Side-chain replacements in a minibinder against a bacterial SH3 domain-containing protein

The target is an SH3 domain-containing protein from Herbihabitans rhizosphaerae, possibly a single domain of it. The site lies across several strands and their adjoining loops, where exposed hydrophobic side chains sit beside small polar residues and positively charged ones.

Target sequence: MSAATQTREVPGVHEVAAVPRGATACYKVTTASLRIREAPNNNAKIVGFLKQGQIVRASTTVTVGFRELGPHRWSGSKFLAAVNAHC

Starting binder, 64 residues: SYEEYFERMSELLRSLRKKTSNESLLRRFRRKFSEIRRLAEAGDPAWQKKFDSLYDEVADLVNQ

Structure prediction before any mutation:
């Protein structure tokens, strides 16, 4: 049996977008417009944006200055401040 | 949709305008943005790479 049992949640409590594998926490965006990139580097395609004050779920691991928001969704960690909020 | 991308660029350029008096630079950026918009509206996929490059350049100046 695979170790994927943690992937099932009650409908309505799933995020709209997929989440990162591994440990996550809630982060508040601290810059006016934070880029979402397809890969954890500054040359990767911009695939979206986050607004200042937006609270998002992201990996607790920082990968070369980025936190993973989900598959192919990465943002710079310096503009993501951990918060004790629901997301 | 490219609409959110263009809203973000417009906001970023407004932020730059508050930080600089370099009108020729702002004019060049607005011209590049207009070209990118035309490409996107025409369905030309080249708009995205041009957008990313311009956005990064403007953002670097705003965040100095």
């Amino acid at each position: 049996m695979s170790a994927a049992t943690q992937t099932r949640e009650v409908p309505g409590v799933h995020e709209v977008a997929a989440v990162p594998r591994g440990a996550t926490a809630c982060y508040k965006v601290t810059t006016a417009s934070l880029r979402i990139r397809e890969a954890p580097n500054n040359n990767a395609k911009i695939v979206g944006f986050l607004k200042q004050g937006q609270i998002v779920r992201a990996s607790t691991t920082v990968t070369v200055g980025f936190r993973e928001l989900g598959p192919h969704r990465w943002s710079g960690s310096k503009f993501l401040a951990a918060v004790n909020a629901h997301c | 949709s490219y609409e959110e991308y263009f809203e973000r660029m417009s906001e970023l350029l407004r932020s730059l305008r508050k930080k600089t008096s370099n009108e020729s630079l702002l004019r060049r950026f607005r011209r590049k943005f207009s070209e990118i918009r035309r490409l996107a509206e025409a369905g030309d996929p080249a708009w995205q790479k041009k957008f990313d490059s311009l956005y990064d350049e403007v953002a670097d100046l705003v965040n100095q």

All structures and outcomes here are computed predictions, untested by experiment.

The starting binder meets the target with helices 1 and 3. Its Y5, R8, F51 and Y55 gather around target F49, while its Y5, Q48 and D52 hydrogen bond to the backbone of target I46. Each candidate is made from the best design so far, called the parent, and is compared with it.

N22D+D56G gives a large predicted loss. Binder N22 lies in a loop with no lasting target contact, whereas D56 on helix 3 forms salt bridges with target R35 and R37. Losing that carboxylate is a plausible cause, but the replacements arrive together and the candidate cannot be placed reliably on the target. Neither is kept.

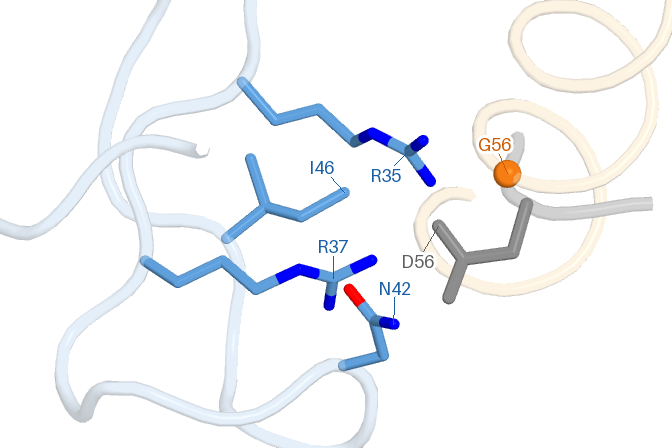
D56G beside target R35, R37, N42 and I46, with the old side chain in gray, the new residue in orange and target residues in blue. Each close-up shows one of several predicted models, with close polar atoms joined by dashes; only those that persist from model to model count as bonds in the text.

Y55H is predicted to destabilize the complex greatly. On helix 3, the tyrosine hydrogen bonds to target S33 and rests against R35, I46 and F49. The smaller histidine keeps that bond and lies against target S33 and R35, but leaves the hydrophobic pair. The binder shifts, gaining helix 1 contacts with target S33 and K51 while its Q48 and D52 lose their bonds to the target I46 backbone. The exchange appears unfavorable, and the parent stays.

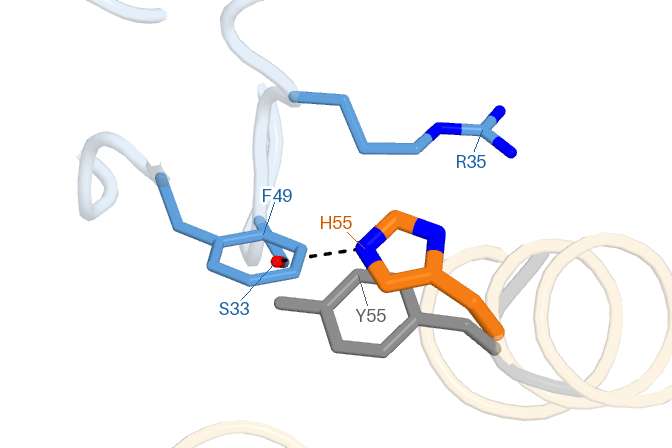
Y55H with target S33, R35 and F49, the parent overlaid on the new pose.

For E4S+Q48V, the predicted effect is strongly negative. Binder E4 on helix 1 only grazes target F49, while Q48 on helix 3 lies against target K45 and bonds to the backbone of I46. A valine side chain cannot hydrogen bond, which may matter, but no dependable complex emerges and neither replacement is isolated. Both are dropped.

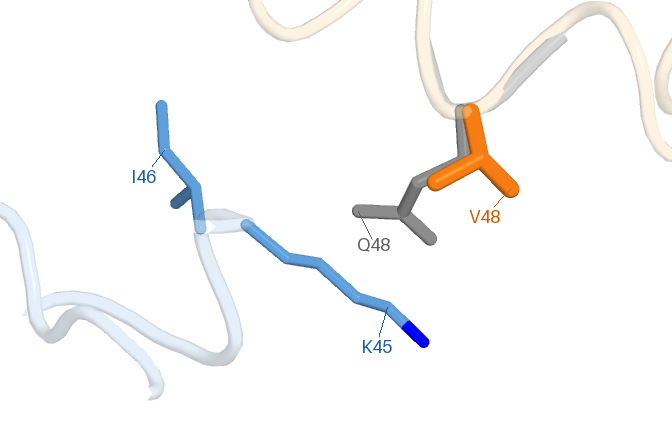
Q48V with target K45 and I46, the candidate overlaid on the parent's pose.

With E4I, predicted binding is essentially unchanged. The glutamate's glancing contact with target F49 gives way to an isoleucine with no persistent contact, so the added hydrophobic surface seems to go unused. The starting design remains the parent.

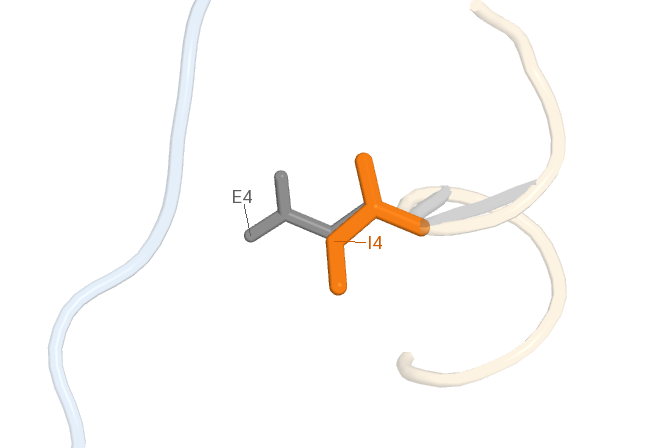
E4I with the parent overlaid on the new pose and no target residue near enough to draw.

Y55H+D56G is a better predicted binder and becomes the parent. H55 hydrogen bonds to target R35 as well as S33, and lies against both and F49. G56 gives up the aspartate's salt bridges and only brushes target R35. The binder shifts, bringing its R8 and L12 against target S33 and its F51 against target I46. In exchange, binder Q48 and D52 release the target I46 backbone, and Q48 leaves target K45.

Since Y55H alone is a large predicted loss, glycine makes the difference in this setting. A reasonable inference is that removing the aspartate frees target R35 to engage the histidine.

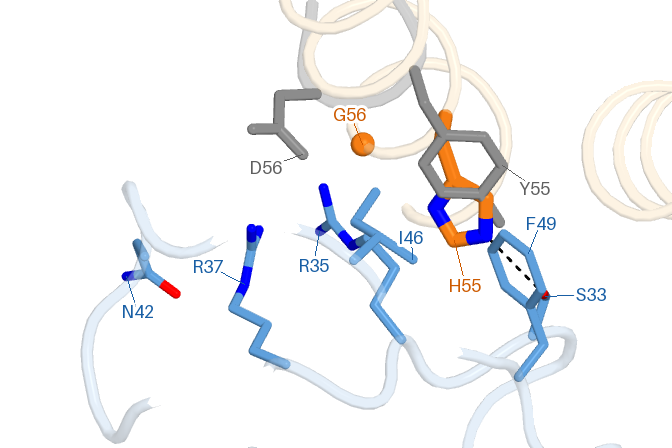
Y55H+D56G among target S33, R35, R37, N42, I46 and F49.

Y5H+N63A reduces predicted binding. On helix 1, histidine preserves the tyrosine's bond to the target I46 backbone and its contact with I46 and F49. At the end of helix 3, N63 hydrogen bonds to target T31 and the backbone of A32, which alanine scarcely reaches. Either the missing bonds or the smaller ring at position 5 could be responsible, and the pair is set aside.

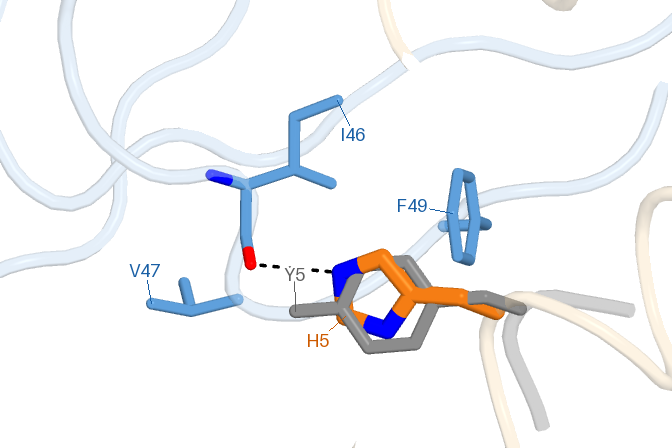
Y5H next to target I46, V47 and F49.

H55E brings a large predicted loss. The parent's histidine bonds to target S33 and R35 while touching F49, and with glutamate the binder finds no reliable placement. An acid might seem a natural partner for arginine, but this spot probably needs the ring's shape along with its hydrogen bonding. H55 stays.

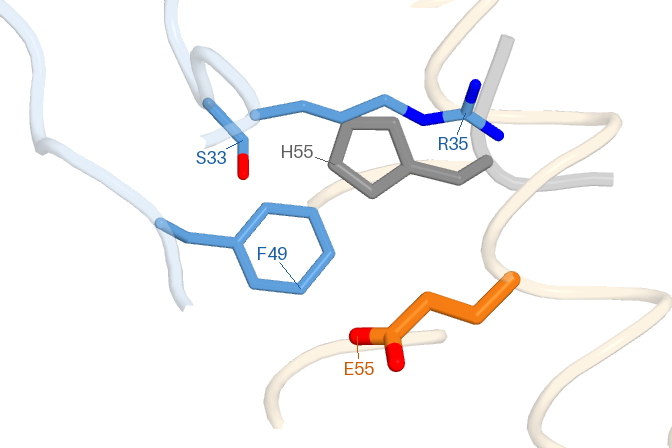
H55E with target S33, R35 and F49.

F51R+N63D is a much poorer predicted binder. F51 on helix 3 covers target I46 and F49, whereas arginine holds no stable contact. The binder docks differently, with D63 forming a salt bridge to target K78 in place of the asparagine's bonds to T31 and A32. Putting a charge at a hydrophobic contact is a likely cost, though the effects cannot be separated. Neither replacement is retained.

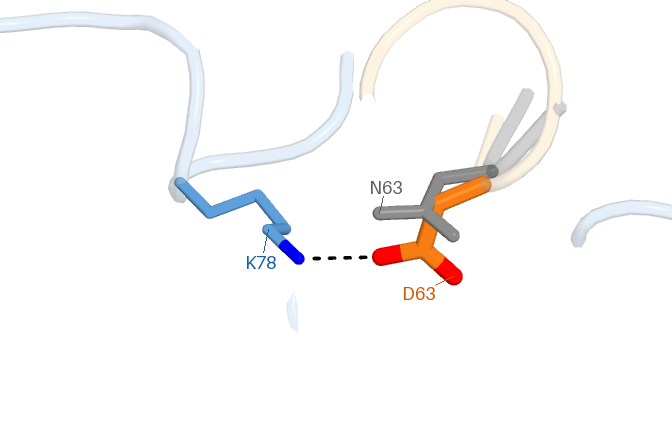
N63D with target K78, the parent overlaid on the new pose.

E4P improves predicted binding and is carried forward. Glutamate skims target G48 and F49, proline makes no sustained contact, and binder N63 loses its bond to the target A32 backbone. These contacts do not explain the gain. Proline is often tolerated in a helix's first turn and may steady the start of helix 1. Charge removal alone seems less likely, since E4I makes no difference in the earlier parent.

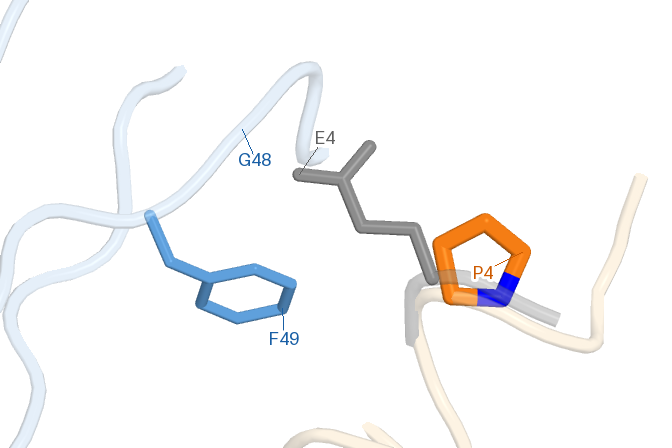
E4P near target G48 and F49.

V58I leaves predicted binding about the same. Neither side chain at this helix 3 position engages the target consistently, so the extra carbon presumably adds nothing to the interface. The parent keeps valine.

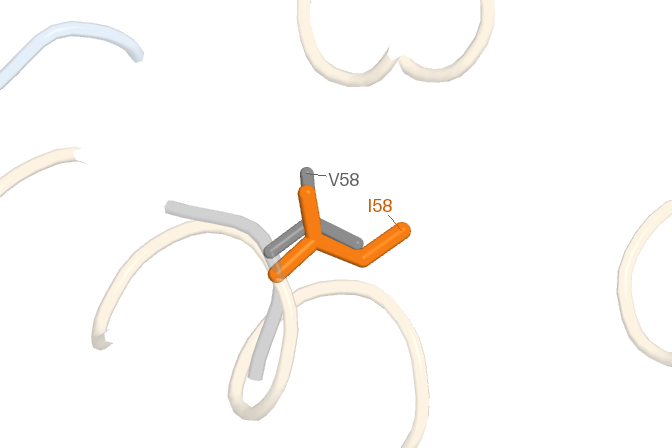
V58I, with no target residue close enough to show.

The predicted effect of D52W is strongly negative. In the parent, D52 on helix 3 forms salt bridges with target R35 and R37, bonds through its own backbone to R35, and touches target I46. Tryptophan removes the charge and adds considerable bulk, either of which could explain why no trustworthy complex is found. D52 is retained.

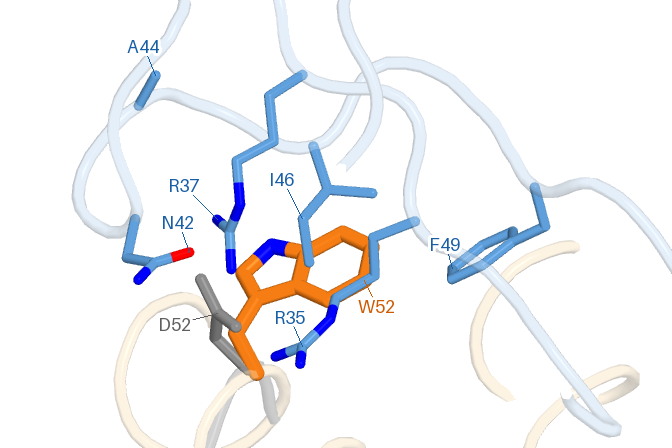
D52W overlaid on the parent's pose, with target residues including R35, R37 and I46.

R8A produces a predicted loss. The helix 1 arginine hydrogen bonds to target S33 and stretches along S33, F49 and K51, of which alanine reaches only F49. Binder V62 also leaves target A32, and binder N63 moves from target T31 to F79. Arginine's reach and bonding apparently outweigh any repulsion from target K51, and it stays.

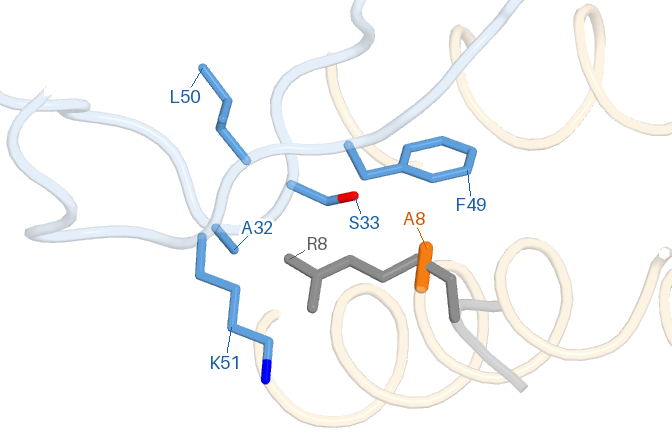
R8A with target A32, S33, F49, L50 and K51.

H55R is predicted to destabilize the complex severely. Histidine's fit among target S33, R35 and F49 gives way to an uncertain placement of the whole binder. A long, positive side chain beside target R35 plausibly brings both crowding and repulsion. The parent is unchanged.

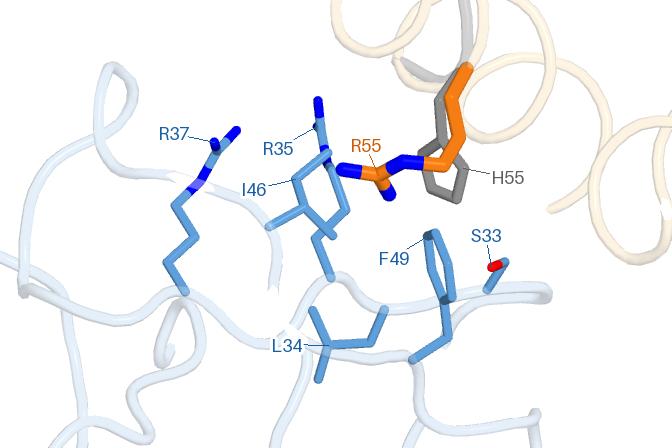
H55R overlaid on the parent's pose, with target residues including S33, R35, R37 and F49.

E11A+L13I has a roughly neutral predicted effect and is not adopted. On helix 1, alanine removes the E11 salt bridge to target K51, and position 13 stays out of the interface with either side chain. Binder R8 also loses its hydrogen bond to target S33. Both polar contacts look dispensable, unless L13I compensates for them.

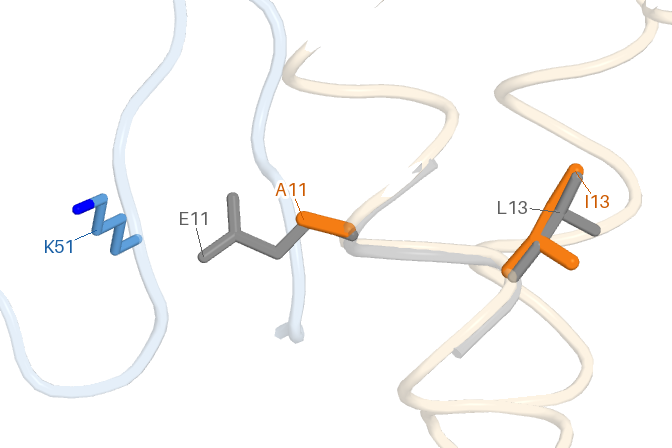
E11A+L13I with target K51.

R8W+H55N is a poorer predicted binder. Tryptophan keeps the arginine's contacts, including the bond to target S33, and adds target L50. Asparagine still bonds to target S33 but lacks the histidine's packing and its bond to target R35. Binder F51 leaves target I46, although binder L12, D52 and A59 pick up contacts. The lost histidine ring may be the cost, but tryptophan's share is unknown. Neither is kept.

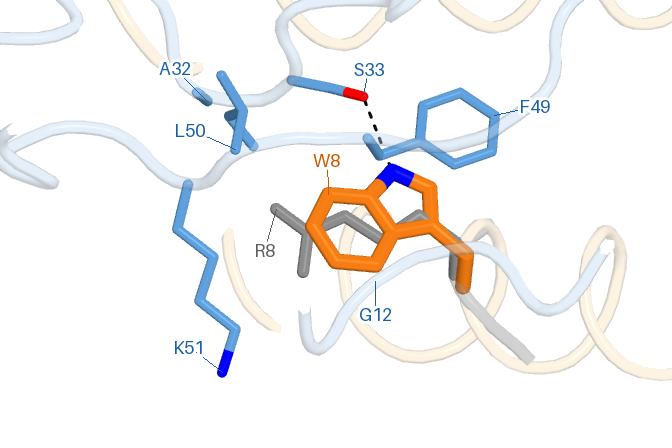
R8W with target residues including S33, F49, L50 and K51, the parent overlaid on the new pose.

With E11Q+F51L, predicted binding is sharply reduced. Glutamine trades the salt bridge with target K51 for a faint touch, and leucine fails to maintain the phenylalanine's contact with target I46 and F49. Binder H55 gains a bond to the target S33 backbone but loses its packing there and its bond to target R35. Because E11A+L13I tolerates losing the same salt bridge, F51L is the likelier cause, though it is not tested alone. The parent stands.

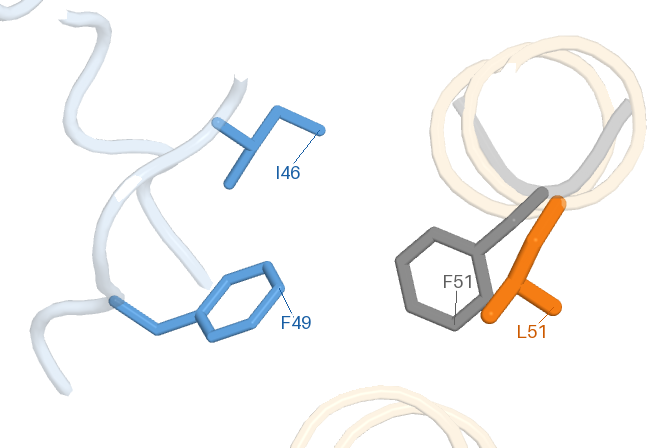
F51L beside target I46 and F49.

D52K leads to a large predicted loss. The aspartate that pairs with target R35 and R37 becomes a positive residue, and the binder has no well-defined position. Together with D52W, this suggests that the arginines need an acidic partner here, and the parent keeps it.

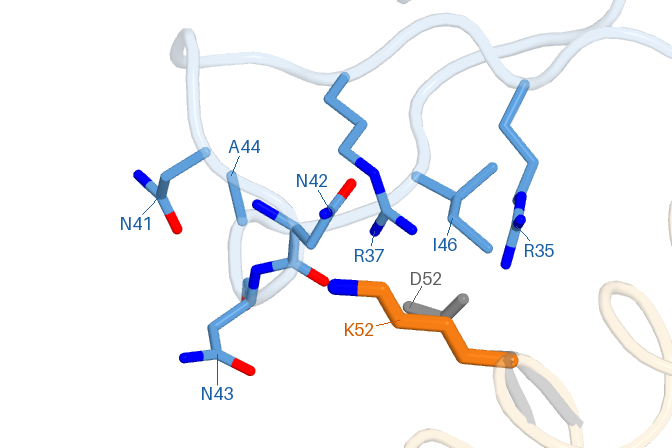
D52K overlaid on the parent's pose, with target residues including R35, R37, N42 and I46.

H55E, now in the parent carrying P4, again has a strongly negative predicted effect. No credible arrangement replaces the histidine's contacts with target S33, R35 and F49. The preference for histidine over glutamate thus holds with either E4 or P4, and H55 remains.

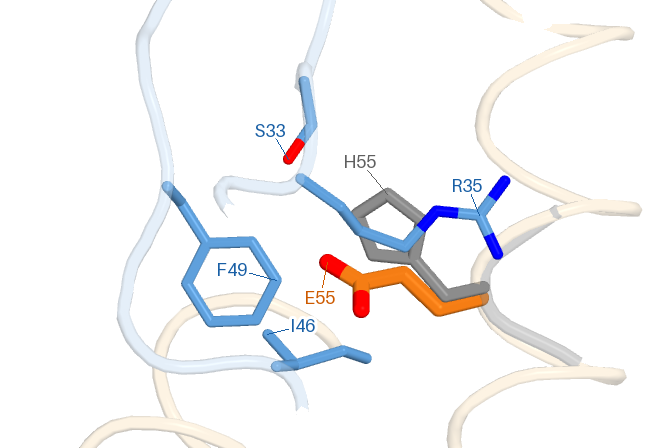
H55E overlaid on the parent's pose, with target S33, R35, I46 and F49.

G56D greatly reduces predicted binding and is discarded. Where glycine hardly meets target R35, aspartate restores a salt bridge, but binder H55 loses its bond to that arginine and binder D52 comes away from target I46. This echoes Y55H alone and supports the inference that D56 competes with H55 for target R35. A new salt bridge can cost more than it brings.

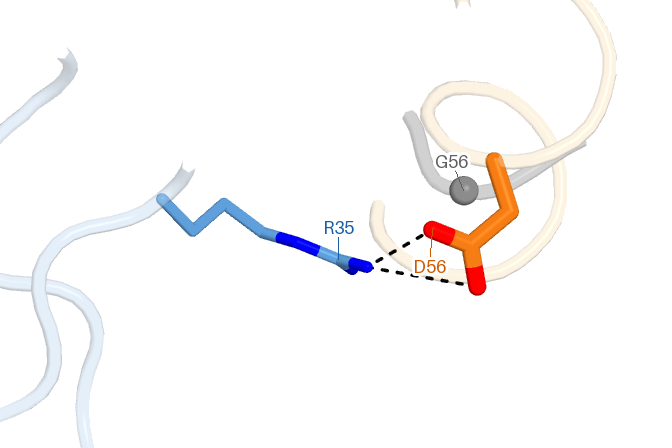
G56D beside target R35.

The best design overall is E4P+Y55H+D56G, a far better predicted binder than the start, with a confidently modelled interface.

Final sequence: SYEPYFERMSELLRSLRKKTSNESLLRRFRRKFSEIRRLAEAGDPAWQKKFDSLHGEVADLVNQ

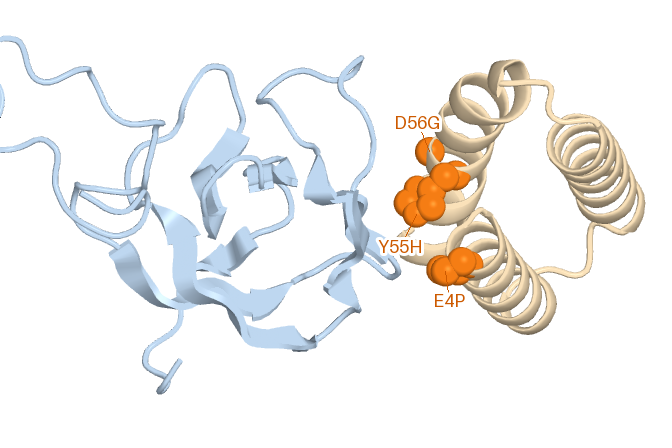
The final complex, with the target in pale blue, the binder in pale orange and the E4P+Y55H+D56G replacements as orange spheres.

The predictions favor a binder that covers target I46 and F49 with aromatic side chains and supplies well-placed partners for target S33, R35 and R37. On binder helix 3, that means phenylalanine at 51, aspartate at 52, and histidine at 55 together with glycine at 56. On helix 1, they favor keeping Y5 against the hydrophobic patch and a long side chain such as arginine at 8, with proline at 4 apparently helping indirectly. Binder L12, V62 and N63 line the edge formed by target T31 to S33, while the salt bridge from binder E11 seems optional.

The predictions disfavor a bulky or positive residue at binder position 52, glutamate or arginine at 55, alanine at 8, and aspartate at 56 next to H55. Giving up the aromatic ring at 51 also looks costly, although that evidence comes only from paired replacements.